Changing a minibinder against a DUF6471 domain protein

The target is a DUF6471 domain-containing protein from Castellaniella. Its site is mostly helical, with hydrophobic patches bordered by arginines, lysines and glutamates.

Target sequence: MKLDTSPVRQSEMLAVVRPYVRGLIRKAMRERGVTYEELAVRLETYGIRTSENTLIQKVNRMEFSGHFLMVCLKALDVEAVDLRELDVIQTVRAKRLRVLG

The binder has 80 residues and meets the site with its first two helices.

Starting sequence: SSEEASAIDHTEGYYDYGKENKDDPEPAETAFLVFSVFFDRAVKKGLLSPAAEKLMKKNQDELEAIVKKAKEKEKKKKKQ

All structures and binding effects here are computed, and none has been measured. Each mutant is made from, and compared with, the best design so far, the incumbent. Changes are always to the binder.

S2K is predicted to be harmless. Neither serine nor lysine at this end of helix 1 holds a steady target contact. Binder S6 gains a hydrogen bond to target K27, but the starting design stays.

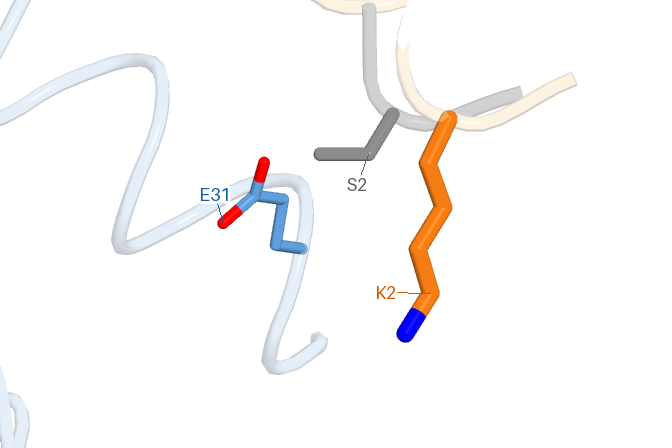
S2K near target E31, with the old side chain gray, the new one orange and target residues blue. In every panel, a dashed line is a polar contact in that particular model; the text follows the consensus of the predictions, so the two can differ.

With T30K and F38I, predicted binding is reduced. In helix 2, T30 lies against target A15 and hydrogen-bonds to R96, while F38 covers target V88. The mutant has no reliable placement. Lysine beside an arginine may be unfavorable, but either change could be responsible.

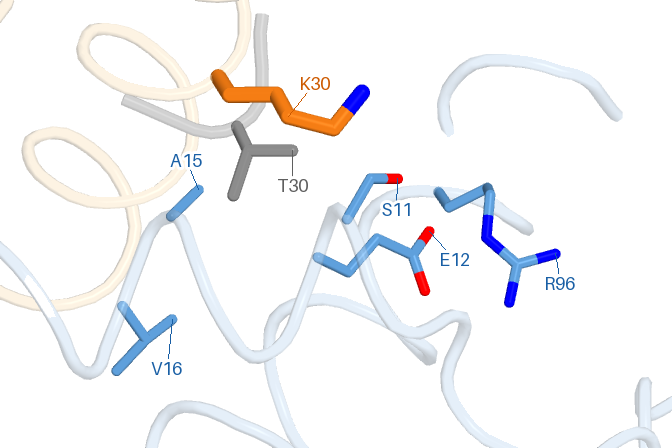
T30K with target S11, E12, A15, V16 and R96.

E26M with F38N is predicted to be very harmful. The pair removes helix 2's salt bridge to target R9 and hydrogen bond to S11, and puts a polar amide where a ring meets target V88. The pose becomes uncertain, so these losses remain only possible causes.

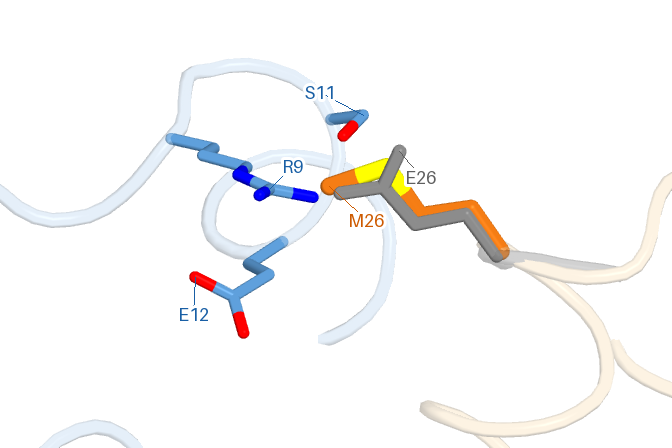
E26M laid onto the earlier pose, with target R9, S11 and E12.

G13S greatly improves predicted binding. Glycine in helix 1 only grazes target P19 and R22. Serine hydrogen-bonds to the P19 backbone and to R22, which its own backbone also engages, and neighboring binder Y14 gains contact with target Y20. A small hydroxyl seems to satisfy polar groups where the helices come close. This becomes the incumbent.

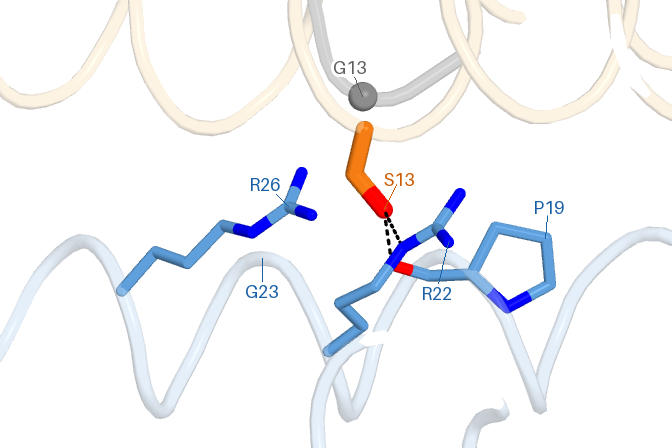
G13S with target P19, R22, G23 and R26.

For A5Y with Y14L, predicted binding is sharply reduced. The new Y5 rests on target R30. However, Y14 packs against target V16, P19 and Y20 and hydrogen-bonds to the V16 and Y20 backbone, whereas leucine keeps only P19. Losing ring and hydroxyl is the likelier cause, though it is not isolated.

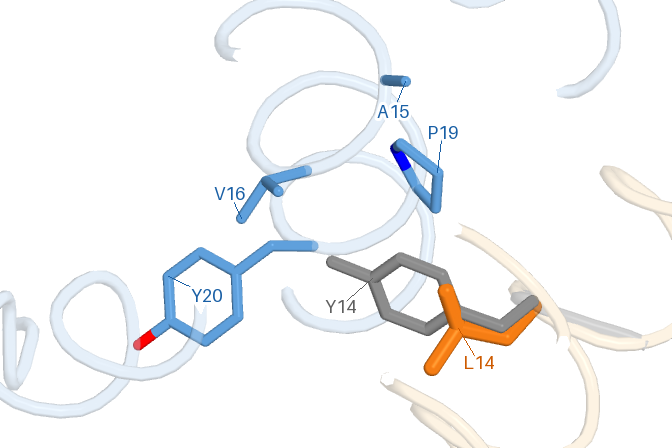
Y14L with target A15, V16, P19 and Y20.

H10F with E20Q is predicted to be helpful. Phenylalanine trades histidine's hydrogen bond to target E85 for packing on Y20, G23, L24 and K27, a largely nonpolar surface that should suit it. Binder R41 now pairs with E85. Glutamine gives up the salt bridge to target R22 and skims N60 and M62. Both changes are carried forward, their separate shares unknown.

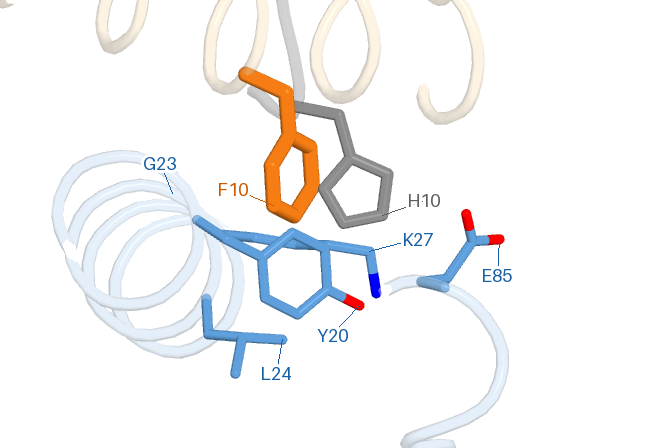
H10F with target Y20, G23, L24, K27 and E85.

Together, E12D, S13D and E26V reduce predicted binding greatly, and no trustworthy pose remains. Binder E12 is marginal to the interface, while E26 pairs with target R9. Aspartate at 13 may fit poorly because it puts a negative charge where serine bonds to the target's P19 backbone.

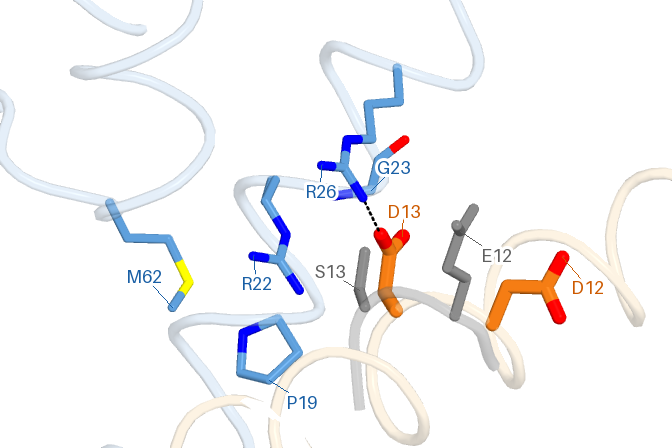
S13D and E12D with target P19, R22, G23, R26 and M62.

The combination E12P, D16V and L33S is predicted to be very harmful. Proline can disrupt helix 1, valine cannot keep D16's salt bridge to target R22, and serine cannot match L33's coverage of target V92, K95 and R96. Without a dependable pose, all three are suspects.

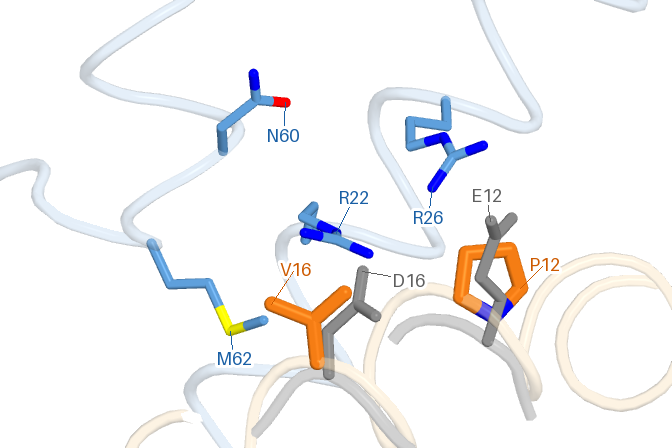
D16V and E12P laid onto the earlier pose, with target R22, R26, N60 and M62.

With S2K, A5G and P27A, predicted binding is improved. K2 brushes target E31, G5 loosens alanine's contact with target R30, and A27 lightly meets target S11 and A15. Binder D9 gains packing on target R26. These contacts explain little, although replacing proline might steady helix 2. All three changes enter the incumbent.

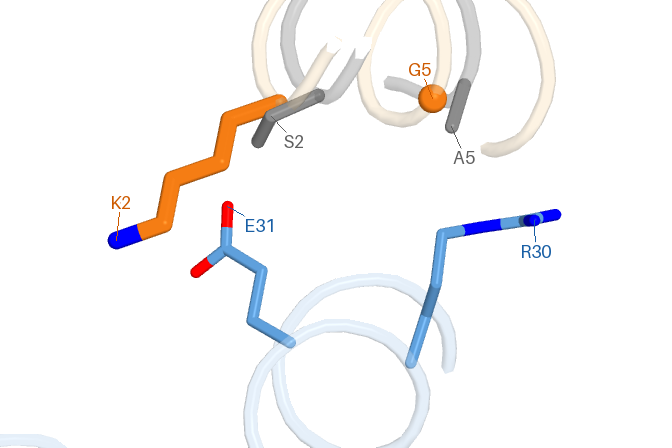
S2K and A5G with target R30 and E31.

K2N with L33I leaves predicted binding essentially unchanged. Position 2 still only skims target E31. Isoleucine keeps target V92 and swaps R96 for K95, suggesting that either aliphatic side chain can serve here. The incumbent stays.

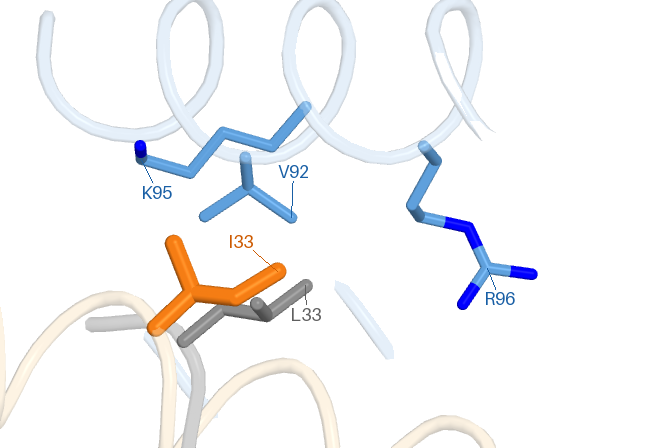
L33I with target V92, K95 and R96.

F10M and A31Y are predicted to be strongly harmful together. Methionine retains target Y20, G23 and K27 but loses L24. Tyrosine in helix 2 presses on target A15 and P19, where alanine hardly reaches. Binder S13 loses its bonds to the target's P19 and G23 backbone, perhaps because the added bulk displaces helix 1.

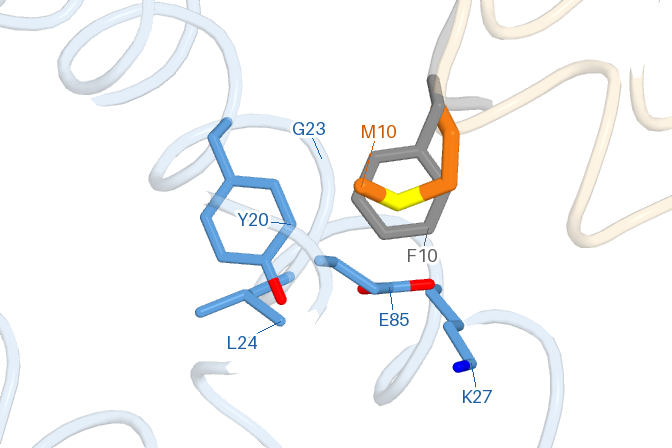
F10M with target Y20, G23, L24, K27 and E85.

On its own, E26V is predicted to be harmless. Valine packs on target R9, S11 and E12. It forfeits the R9 salt bridge but also removes a negative charge near target E12, and binder D24 takes over bonding to S11. These effects may cancel, which points to the other changes in the earlier E12D, S13D, E26V mutant. The incumbent keeps glutamate.

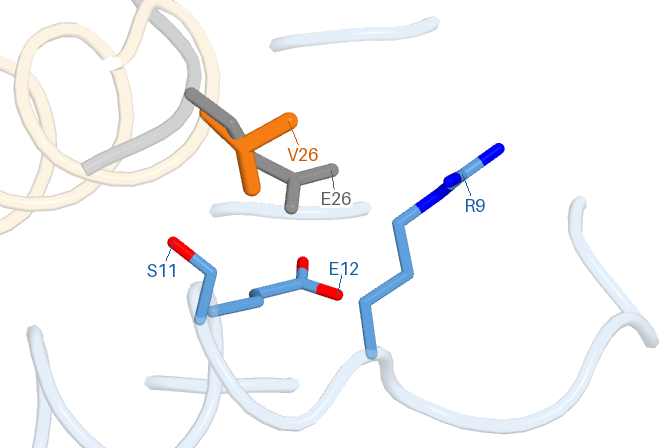
E26V with target R9, S11 and E12.

Predicted binding is much reduced by F10Y, Y17T and E26Y. Y10 keeps phenylalanine's partners, and Y26 leaves target R9 for E12 and R96. In helix 1, T17 keeps target P19 and hydrogen-bonds to R22 but abandons A15, R18 and M62. That lost coverage is a plausible cause, though the changes are not separated.

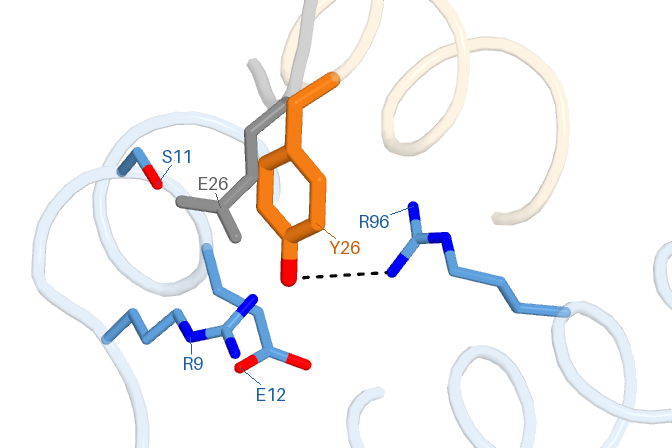
E26Y with target R9, S11, E12 and R96.

S13Y with V34I is predicted to be highly harmful, and the binder's placement becomes doubtful. Serine nestles against the target backbone at P19 and G23, where a ring probably cannot fit. Isoleucine also enlarges helix 2's contact point with target V88 and V92, so it may contribute.

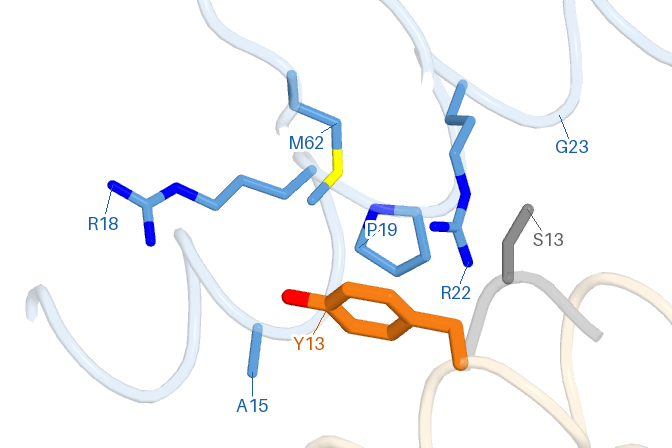
S13Y with target A15, R18, P19, R22, G23 and M62.

S6L reduces predicted binding. Serine in helix 1 touches target K27, and leucine reaches E31 as well. The contacts show no loss, but a greasy side chain may be poorly suited to this charged edge.

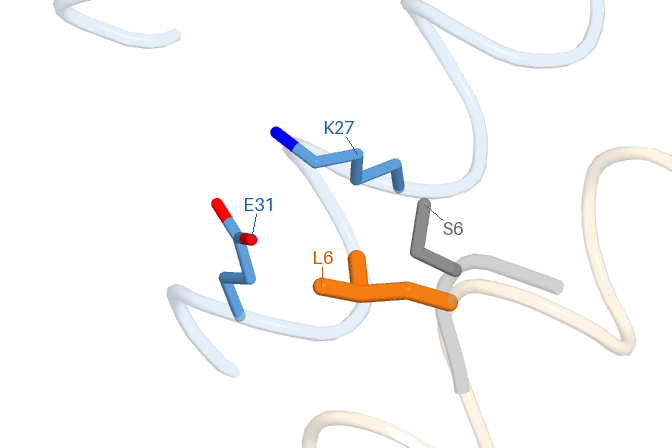
S6L with target K27 and E31.

The change E26K is predicted to be harmful. Lysine loses the bonds to target R9 and S11 and puts a positive charge near R9. Since neutral valine is tolerated, repulsion is a better explanation than the missing salt bridge alone.

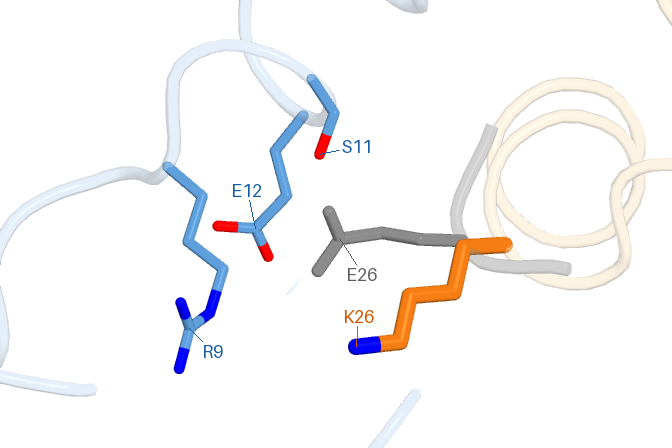
E26K with target R9, S11 and E12.

Y17L with A27S reduces predicted binding substantially. Leucine keeps target A15, P19 and M62 but misses R18, and binder Y14 loses its packing on target Y20. Serine at 27 makes no steady contact where alanine makes only faint ones. As with Y17T, the missing ring may matter, but neither change at 17 is tested alone.

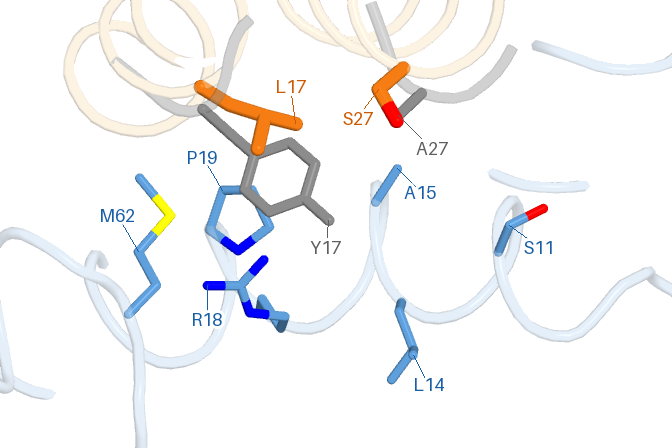
Y17L and A27S with target S11, L14, A15, R18, P19 and M62.

F10D, Y14L and D16V are jointly predicted to be harmful. D10 forms a salt bridge with target K27 but leaves Y20, G23 and L24. L14 again holds only target P19, and V16 moves from target R22 to M62. Binder S13 also loses its bonds to the target backbone. New charge pairs, including binder E12 with target R22, apparently do not repay these losses.

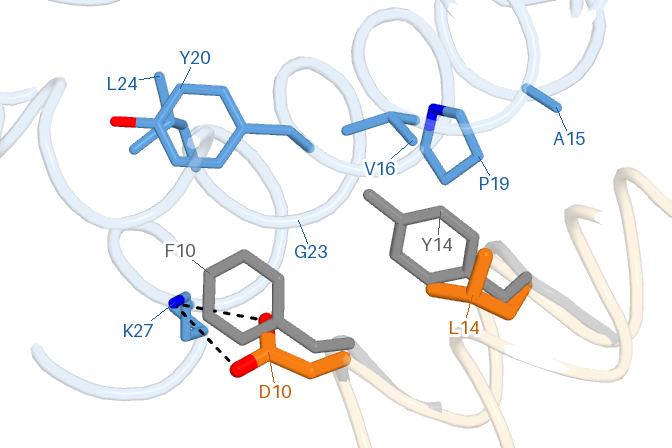
F10D and Y14L with target A15, V16, P19, Y20, G23, L24 and K27.

The best design overall carries S2K, A5G, H10F, G13S, E20Q and P27A. Its predicted binding is greatly improved over the start, and its interface is modelled with confidence.

Final sequence: SKEEGSAIDFTESYYDYGKQNKDDPEAAETAFLVFSVFFDRAVKKGLLSPAAEKLMKKNQDELEAIVKKAKEKEKKKKKQ

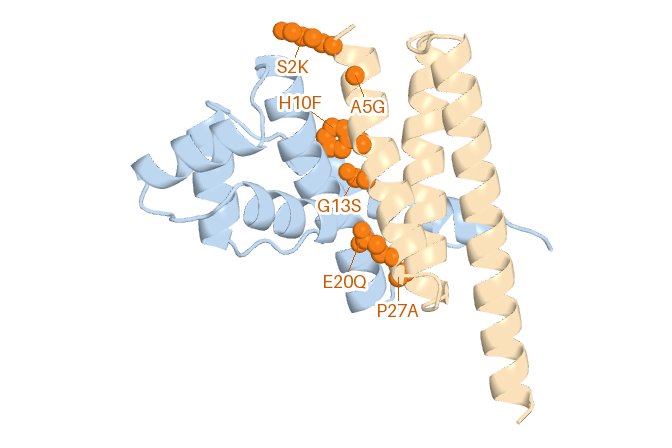
The final complex, with the target pale blue, the binder pale orange and side chains that differ from the start as orange spheres.

The predictions favor a first helix that fits closely along the target from A15 to K27. The clearest preference is for serine at binder position 13, small enough to bond to the target backbone and R22. Around it they favor phenylalanine at 10, on target Y20 and L24, and tyrosines at 14 and 17, flanking target P19, although the evidence for these rings comes from combined changes. Binder D9 and D16 supply acids for target R30 and R22.

On helix 2, the favored design lays L33, V34 and V37 over the patch around target V88 and V92, with isoleucine also tolerated at 33, and F38 against target Y20. Binder E29 and T30 engage target R96, and binder R41 pairs with target E85. Position 26 accepts glutamate or valine.

The predictions argue against lysine at binder position 26 and leucine at 6. Less directly, they argue against bulk or charge at 13, a large ring at 31, and removing the aromatics at 10, 14, 17 or 38.